Swapping residues in a nanobody against a Pseudoxanthomonas host attachment protein

Target, the host attachment protein from Pseudoxanthomonas: MSITWILVADRSRARLLSLDSDEGLVRQLECFTNAEGRMRPRELESDRPPTTHDRFGHGRHAVEPHTPSARKVADRFAQQVRDALESGRSEHAFDELVLIAPARFLGALHHAMGPHLRERVALQIAKELTGADERSILSHIERALQQKVEAPSSQATG

Starting nanobody, numbered sequentially along the chain: QVQLQESGGGLVQAGGSLRLSCAASGYTLMLYAMGWYRQAPGKEREFVAAITRRGSTNYADSVKGRFTISRDNAKNTVYLQMNSLKPEDTAVYYCAASLGAYGGTGYWGQGTQVTVSS

Backbone model:
């Protein structure tokens, strides 16, 4: 019996899926949205990071209003996603974890994860697949597990 | 890092039997389905048999009653017992595997030749 959680994410959105190896079925467990990652710079200014002295912040020197950096927004979102994964780990909801996200967000996830959660990661795929259906996600995982030797996928019939 | 390694092919007379084996190695994830396809010269690759982790089987009509698929989950190995072989069973037999029940792209072995002589 094996349950694999598959996280498909980017800096703006994440989908958490579950693959049951006995049934061969993928189910979507949860979808996360990073509101900060979708906001225009002006909207982000209303919830600003720490201010420096500037004319907009009652300081002595004007600088442009601060917007959270794309990296800080992604780091906060990675922590939100990490908390969901850690909750699942502590409740024994999965045996193995697959991470699928662009390389920068994989880095943010890795940085946010503790050693026990990292131990569960069986595979990381540096791709943006948040819009892909379940069949396509599984196909990418299968391809990533293959070594340098390609499968005989050149066979014409499917 | 996934490898499917077939064995058991060869030359056999019509009416004879062969047993094919396919071992999966290098997997960090558990395989849902394993099975066999075959391709005869000048023909398209065709489905032969598959078995799921829970032992549910499916066979092509052309082999029902003659071929039996079985699986050892502890060894990640699938077997195809082929009885009452006919010259039309002559083909390269490919082991196949997948993580899910959806079809599409899966894993393939290199193939093993089965030749049935009259």
């Amino acid at each position: 019996m094996s349950i694999t959680w598959i996280l498909v994410a980017d800096r703006s959105r994440a989908r958490l899926l579950s693959l049951d190896s006995d049934e061969g079925l993928v189910r979507q467990l949860e979808c996360f949205t990073n509101a900060e990652g979708r906001m225009r710079p002006r909207e982000l200014e209303s919830d600003r990071p720490p201010t420096t002295h500037d004319r907009f912040g009652h300081g002595r020197h004007a600088v442009e209003p601060h917007t959270p950096s794309a990296r800080k927004v992604a780091d906060r979102f990675a922590q939100q996603v990490r908390d969901a994964l850690e909750s699942g780990r502590s409740e024994h909801a999965f045996d193995e974890l697959v991470l699928i996200a662009p390389a920068r967000f994989l880095g943010a996830l890795h940085h946010a994860m503790g050693p026990h959660l990292r131990e569960r990661v069986a595979l990381q795929i540096a791709k943006e697949l948040t819009g892909a259906d379940e069949r396509s996600i599984l196909s990418h995982i299968e391809r990533a597990l293959q070594q340098k030797v390609e499968a005989p996928s050149s066979q014409a019939t499917g | 890092q996934v490898q499917l390694q077939e064995s058991g092919g060869g030359l056999v007379q019509a009416g004879g039997s062969l047993r094919l084996s396919c071992a999966a190695s290098g997997y960090t994830l558990m395989l849902y389905a394993m099975g066999w396809y075959r391709q005869a010269p000048g023909k398209e690759r065709e489905f032969v048999a598959a078995i799921t982790r829970r032992g549910s089987t499916n066979y092509a009509d052309s082999v029902k009653g003659r071929f039996t698929i079985s699986r050892d989950n502890a060894k990640n190995t699938v077997y195809l017992q082929m009885n009452s072989l006919k010259p039309e069973d002559t083909a390269v037999y490919y082991c196949a595997a997948s993580l899910g029940a959806y079809g599409g792209t899966g894993y393939w072995g290199q193939g093993t030749q089965v030749t049935v002589s009259s």

Every structure here is computed, and every verdict on binding comes from a predicted interface, not a measurement.

Round 1. The first swap is tyrosine 32 to phenylalanine in CDR1, where the ring lies against the target's Asp22, Glu23 and Gly24. It is predicted to boost binding and becomes the baseline. Phe32 keeps the same partners, so the hydroxyl seems dispensable, though the contacts don't explain the gain.

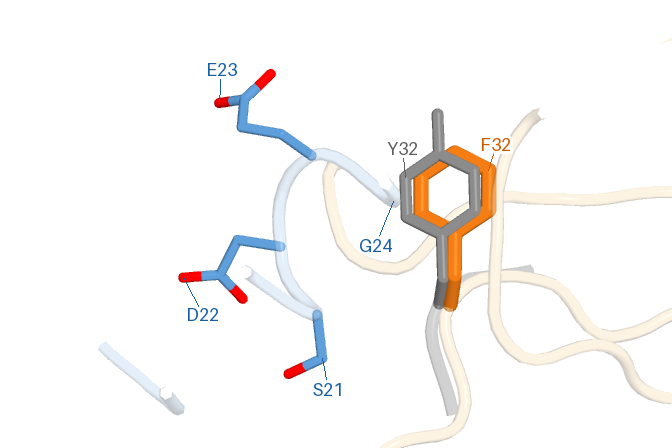
Tyrosine 32 to phenylalanine beside target Ser21 to Gly24, with the old side chain gray, the new one orange and the target blue. Throughout, dashed lines are the polar contacts of just the one model drawn; a bond that most other predictions lack is treated as absent in the text.

Round 2. In CDR3, alanine 101 goes to leucine and tyrosine 102 to glutamate. Ala101 pairs backbones with target Gly24, while Tyr102 contacts target Val26, Arg135 and Leu138. Predicted affinity decreases sharply. Leu101 keeps the backbone hydrogen bond but loses its packing, and Glu102 only grazes Arg135. Either the added bulk or a charge beside hydrophobic residues could be responsible.

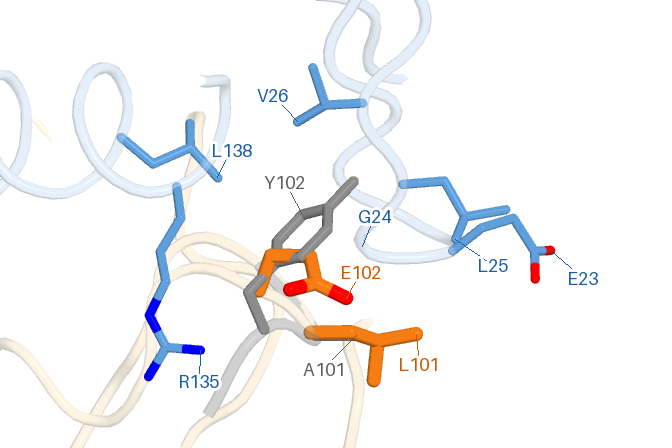
Alanine 101 to leucine and tyrosine 102 to glutamate, with target Gly24, Val26, Arg135 and Leu138.

Round 3. Methionine 30 to arginine in CDR1 comes with serine 98 to threonine and glycine 100 to alanine in CDR3. Met30 rests on target Thr4 and Leu19; the others hardly reach the target. The variant scores far below the baseline, and the model cannot place it reliably. Burying a charge near Leu19 is a plausible but unisolated cause.

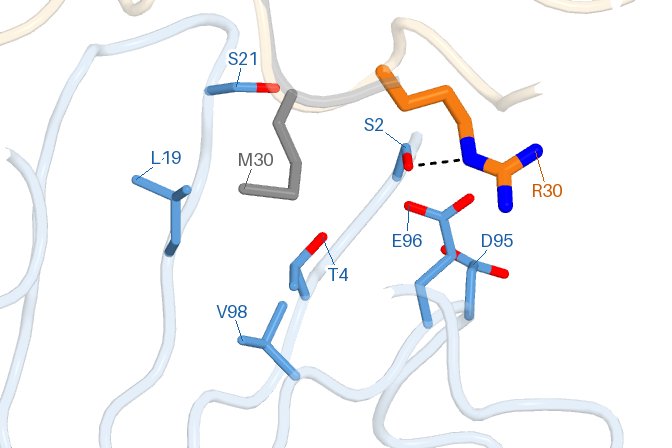
Methionine 30 to arginine, with target Thr4, Leu19 and Val98.

Round 4. Next come methionine 30 to alanine, phenylalanine 32 to leucine and, in CDR3, leucine 99 to aspartate. Met30 and Phe32 sit as described, and Leu99 leans on the target helix at Leu138, Ile141 and Glu142. Predicted affinity decreases steeply, leaving no dependable pose. Smaller side chains probably cost packing, and Asp99 may repel Glu142.

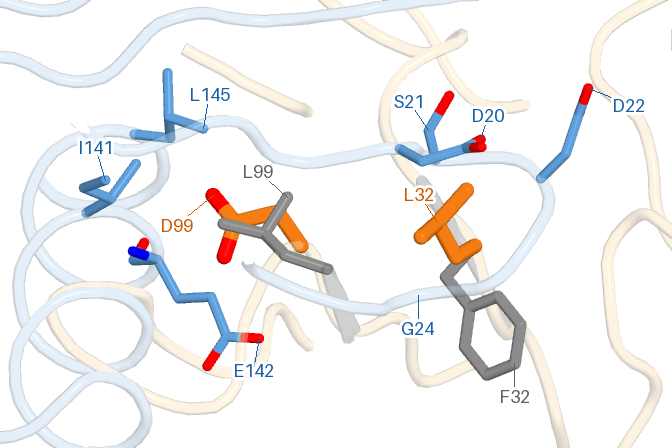
Phenylalanine 32 to leucine and leucine 99 to aspartate, overlaid on the baseline pose near target Asp22, Ile141 and Glu142.

Round 5. Leucine 99 to glutamine is paired with alanine 101 to arginine, altering the residues facing that helix and target Gly24. The pair is predicted to diminish binding greatly, and its placement is uncertain. Glutamine may be too polar for the helix face, or arginine too large for the close backbone pairing.

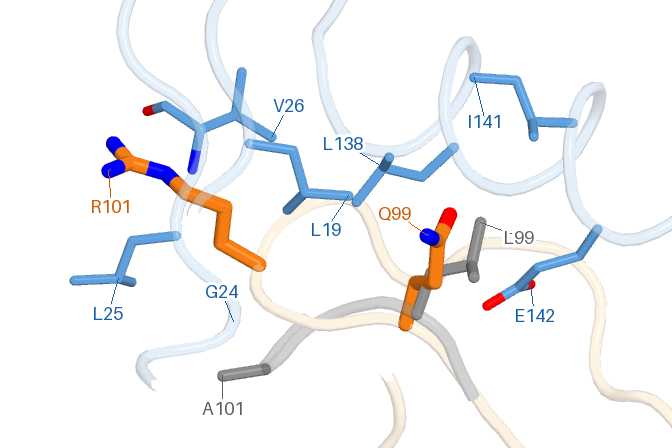
Leucine 99 to glutamine and alanine 101 to arginine, overlaid on the baseline pose near target Gly24 and Ile141.

Round 6. In CDR2, arginine 53 goes to glycine and arginine 54 to leucine, alongside leucine 99 to tyrosine at the helix. The arginines form salt bridges with target Asp22 and Glu23, respectively. This scores far below the baseline, without a trustworthy pose. Removing positive charge opposite an acidic loop is a likely cost, though Tyr99 could contribute.

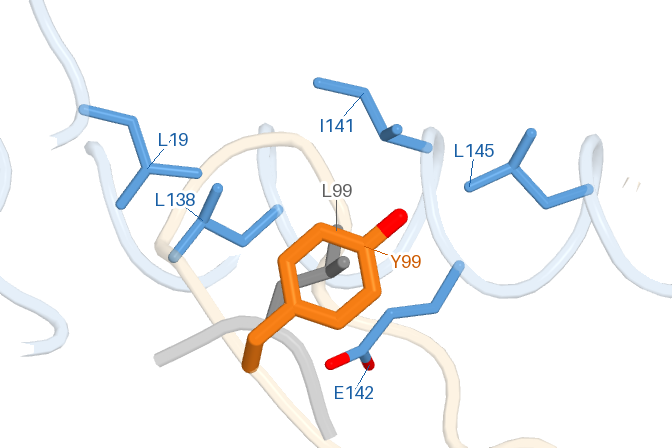
Leucine 99 to tyrosine, overlaid on the baseline pose near target Leu138, Ile141 and Glu142.

Round 7. Leucine 29 to arginine in CDR1 joins glycine 100 to valine and glycine 106 to alanine in CDR3. Leu29 lies against target Glu96, while the glycines only brush the target. Predicted affinity increases, and all three swaps enter the baseline. Arg29 forms a salt bridge with Glu96, Val100 meets target Gly24 and Leu138, and Ala106 meets target Glu142. The nanobody's Tyr102 trades its hydrogen bond to target Val26 for one to Glu134, and Leu99 loses target Ile141. Charge pairing and filled gaps may both help.

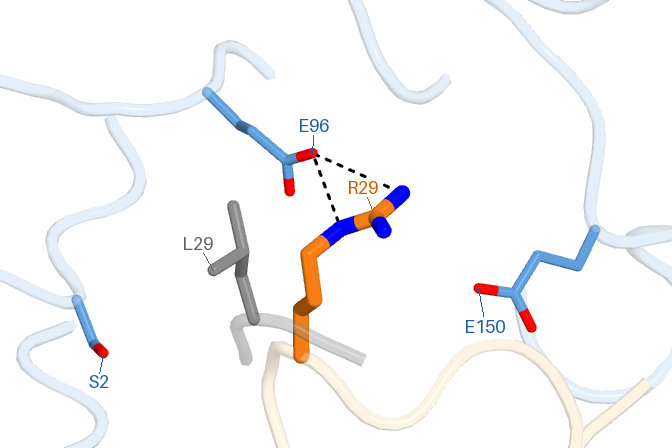
Leucine 29 to arginine, with target Ser2, Glu96 and Glu150.

Round 8. Phenylalanine 32 to valine changes only the ring covering target Asp22 to Gly24. It is predicted to diminish binding severely, and no convincing pose emerges. A short, branched side chain probably cannot cover this loop as a flat six-membered ring does.

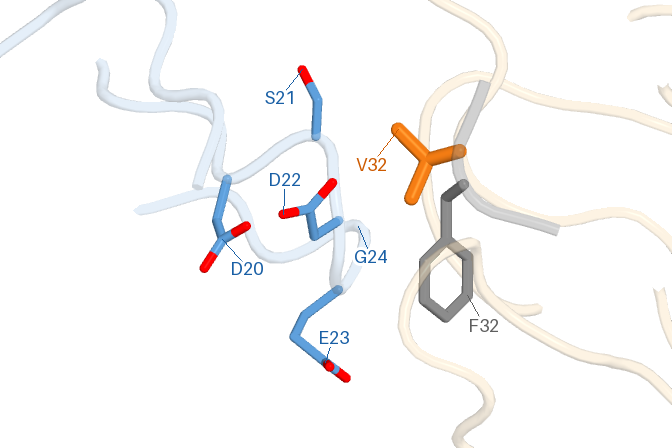
Phenylalanine 32 to valine, with target Asp20 to Gly24.

Round 9. The swaps are tyrosine 27 to phenylalanine in CDR1 and tyrosine 107 to tryptophan in CDR3. Tyr27 hydrogen-bonds to target Glu96, and Tyr107 to the backbone of target Glu142. Together they score far below the baseline. Phe27 still touches target Ala122 and Leu145, and Trp107 sits on Leu145 and Gln146, but both hydrogen bonds vanish. That loss, or tryptophan's bulk, may explain the drop.

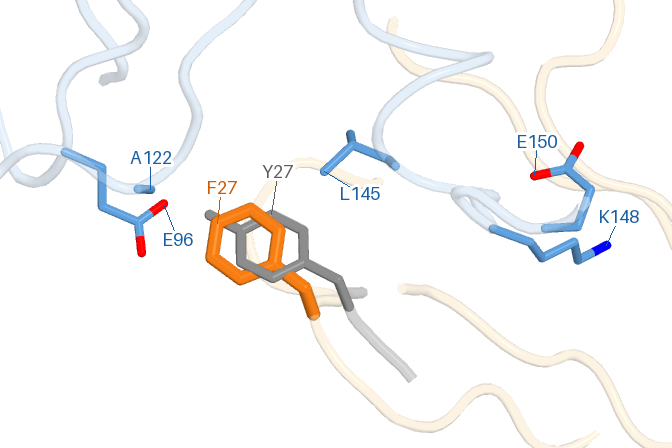
Tyrosine 27 to phenylalanine, with target Glu96, Ala122 and Leu145.

Round 10. Leucine 31 goes to phenylalanine in CDR1 and threonine 105 to proline in CDR3. Leu31 just skims target Ser21, and Thr105 has no consistent partner. The variant scores above the baseline and replaces it. Contacts at both positions are unchanged and offer no explanation; proline might stiffen CDR3, but that is a guess.

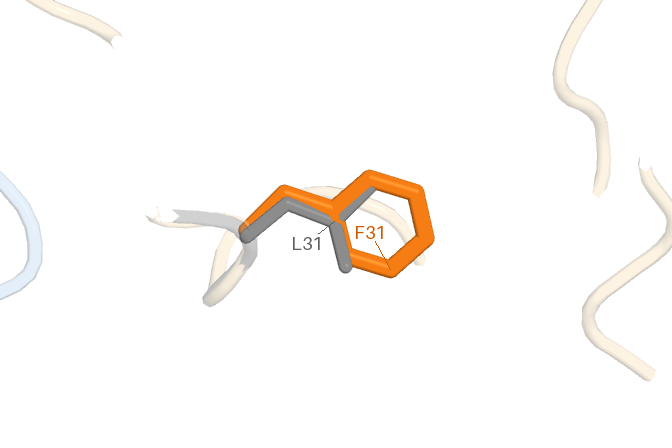
Leucine 31 to phenylalanine, with no target residue near enough to draw.

Round 11. Arginine 53 to tyrosine replaces a residue that hydrogen-bonds to target Ser2, touches Ser21 and forms a salt bridge with Asp22. Predicted affinity decreases. Tyr53 scarcely reaches Asp22, and neighboring Arg54 loses its bridge to target Glu23. A neutral ring seems a poor stand-in for a long, positive side chain here.

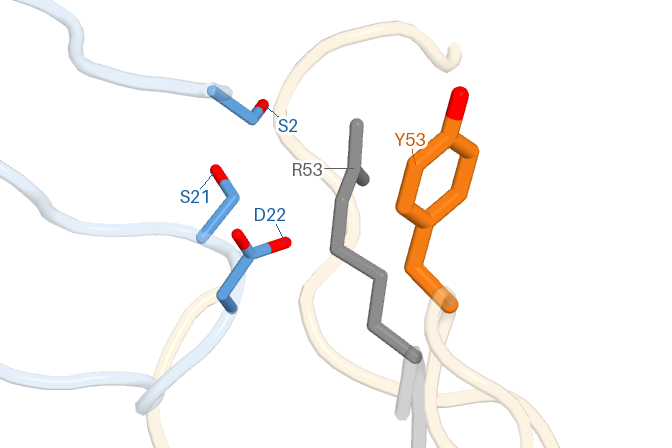
Arginine 53 to tyrosine, with target Ser2, Ser21 and Asp22.

Round 12. This round combines arginine 29 to leucine, phenylalanine 32 to leucine and leucine 99 to arginine. The originals contact target Glu96, the Asp22 loop and Glu142, respectively. Predicted affinity decreases drastically, with no reliable placement. Leu29 was tolerated in earlier baselines, so suspicion falls more on the lost ring or on Arg99.

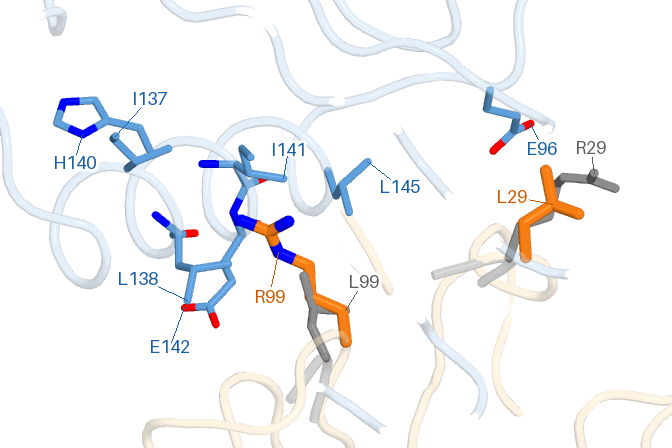
Arginine 29 to leucine and leucine 99 to arginine, overlaid on the baseline pose near target Glu96 and Glu142.

Round 13. Phenylalanine 32 goes to histidine, leucine 99 to arginine and alanine 106 to lysine. Phe32 covers the target's acidic loop, and the other two touch target Glu142. The set is predicted to diminish binding substantially. His32 hydrogen-bonds to the loop's backbone, Arg99 shifts to target Leu145, and Lys106 stays on Glu142, while the nanobody's Tyr107 loses its hydrogen bond there. Neither new charge forms a salt bridge, so they may simply crowd the helix.

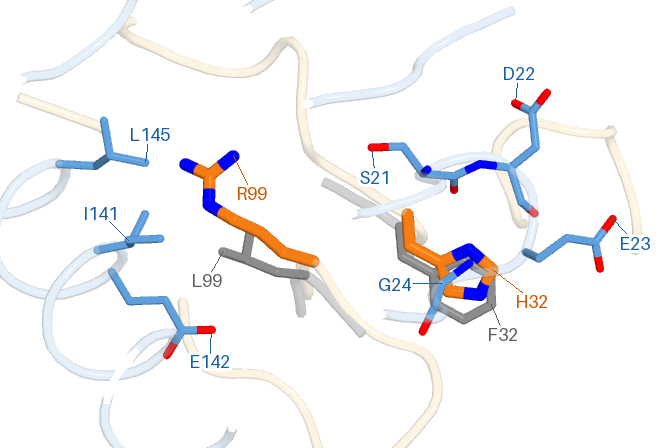
Phenylalanine 32 to histidine and leucine 99 to arginine, with target Ser21 to Gly24, Glu142 and Leu145.

Round 14. Arginine 54 to glycine comes with tyrosine 102 to phenylalanine and alanine 106 to tyrosine. The old residues engage target Glu23, Glu134 and Glu142, respectively. The result scores far below the baseline. Gly54 and Phe102 have no lasting contacts, Tyr106 only grazes Glu142, and the nanobody's framework Val2 lets go of target Leu145 and Gln146. The lost salt bridge and bulk at 106 are plausible causes.

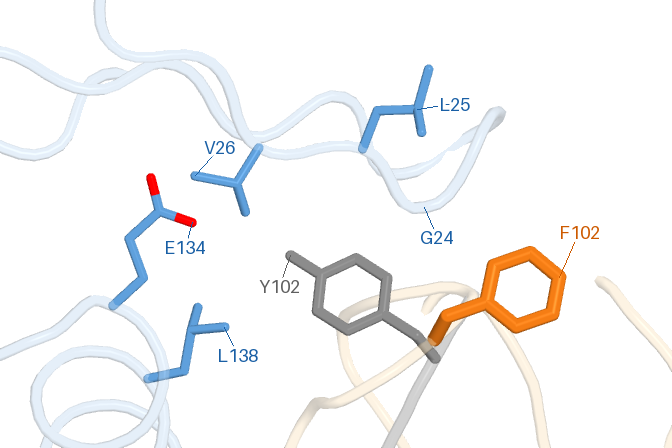
Tyrosine 102 to phenylalanine, with target Val26, Glu134 and Leu138.

Round 15. In CDR1, arginine 29 goes to phenylalanine and phenylalanine 31 to isoleucine. Arg29 pairs with target Glu96, and Phe31 lightly brushes target Ser21. Predicted affinity decreases markedly. Ile31 remains peripheral, while Phe29 lies against target Ser2, Asp95 and Glu96 with no salt bridge. The nanobody's Tyr27 also loses its bond to Glu96, suggesting that a ring at 29 suits this acidic patch poorly.

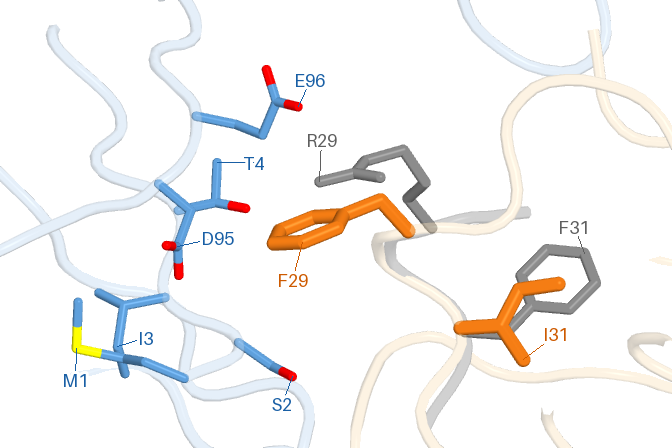
Arginine 29 to phenylalanine and phenylalanine 31 to isoleucine, with target Ser2, Asp95 and Glu96.

Round 16. Tyrosine 27 to phenylalanine returns on its own. Tyr27 hydrogen-bonds to target Glu96 and contacts Ala122, Leu145 and Lys148. The swap is predicted to diminish binding. Phe27 keeps much of the packing but loses the hydrogen bond and Lys148, so the hydroxyl appears to matter. The milder drop than in round 9 hints that Trp107 also hurt.

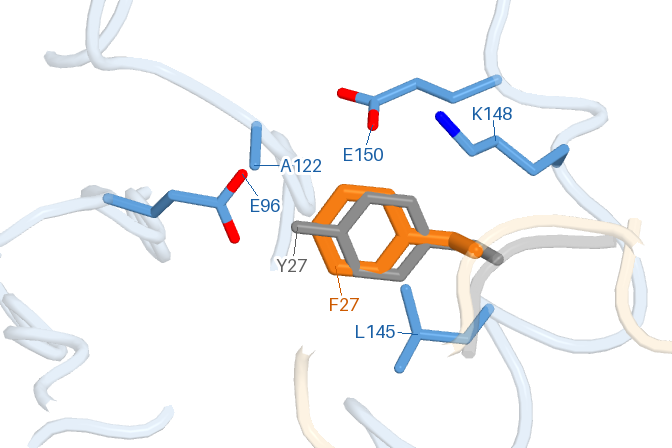
Tyrosine 27 to phenylalanine, with target Glu96, Leu145 and Lys148.

Round 17. CDR3 takes alanine 101 to serine, tyrosine 102 to leucine and tyrosine 107 to phenylalanine. The originals hydrogen-bond to target Gly24, Glu134 and Glu142, respectively. Predicted affinity is about level, and the baseline stays. Ser101 adds a hydrogen bond to Gly24, Leu102 only skims target Arg135, and Phe107 lies along Glu142, Leu145 and Gln146. Either these tyrosines' hydrogen bonds matter little or the new contacts compensate.

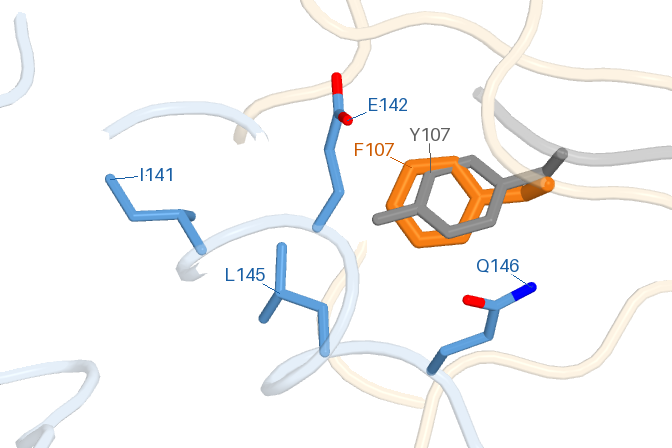
Tyrosine 107 to phenylalanine, with target Glu142, Leu145 and Gln146.

Round 18. Arginine 29 goes to threonine, methionine 30 to serine and arginine 53 to glycine. The arginines pair with target Glu96 and Asp22, while Met30 reaches target Thr4, Leu19 and Leu145. The variant scores far below the baseline and has no dependable pose. Losing salt bridges and hydrophobic packing together is the likely reason.

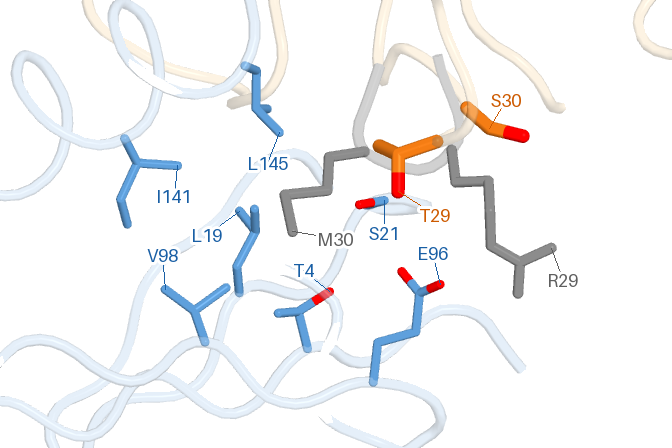
Arginine 29 to threonine and methionine 30 to serine, overlaid on the baseline pose near target Leu19, Glu96 and Leu145.

The best design is the one from round 10, which adds Arg29, Phe31, Phe32, Val100, Pro105 and Ala106 to the starting scaffold. Its interface is modelled with confidence, and its predicted binding is far above the starting nanobody's.

Final sequence: QVQLQESGGGLVQAGGSLRLSCAASGYTRMFFAMGWYRQAPGKEREFVAAITRRGSTNYADSVKGRFTISRDNAKNTVYLQMNSLKPEDTAVYYCAASLVAYGGPAYWGQGTQVTVSS

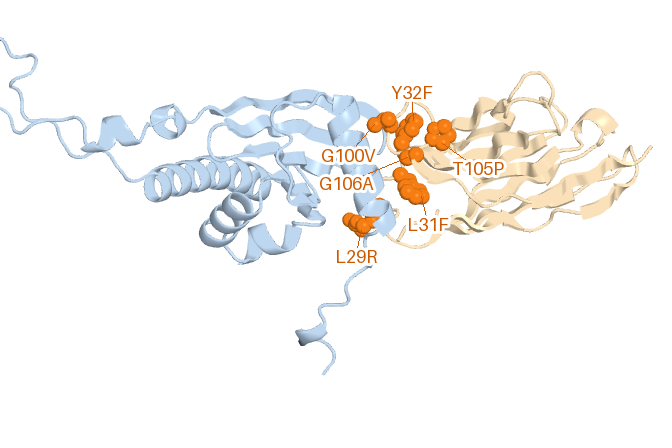
The final complex, with the target pale blue, the nanobody pale orange and side chains that differ from the start as orange spheres.

For this target, the predictions favor a nanobody that answers acidic patches with well-placed polar groups: arginines at 53 and 54 for the target's Asp22 and Glu23, and Tyr27 and Arg29 for its Glu96. They also favor phenylalanine at 32, lying over the target's Asp22 to Gly24. The evidence is cleanest for positions 27, 32 and 53, each tested alone.

More tentatively, they favor hydrophobic side chains at nanobody position 30, against target Leu19 and Leu145, and at 99 and 100, along the helix carrying Leu138 and Glu142. Positions 101 and 106 appear to suit small residues, while leucine at 102 and phenylalanine at 107 are tolerated alongside Ser101. The changes to avoid are removing the ring at 32, the hydroxyl at 27 or the interface arginines, shrinking Met30, and putting charge or a bulky ring at 99 or 106, although many of these were tested only in combination.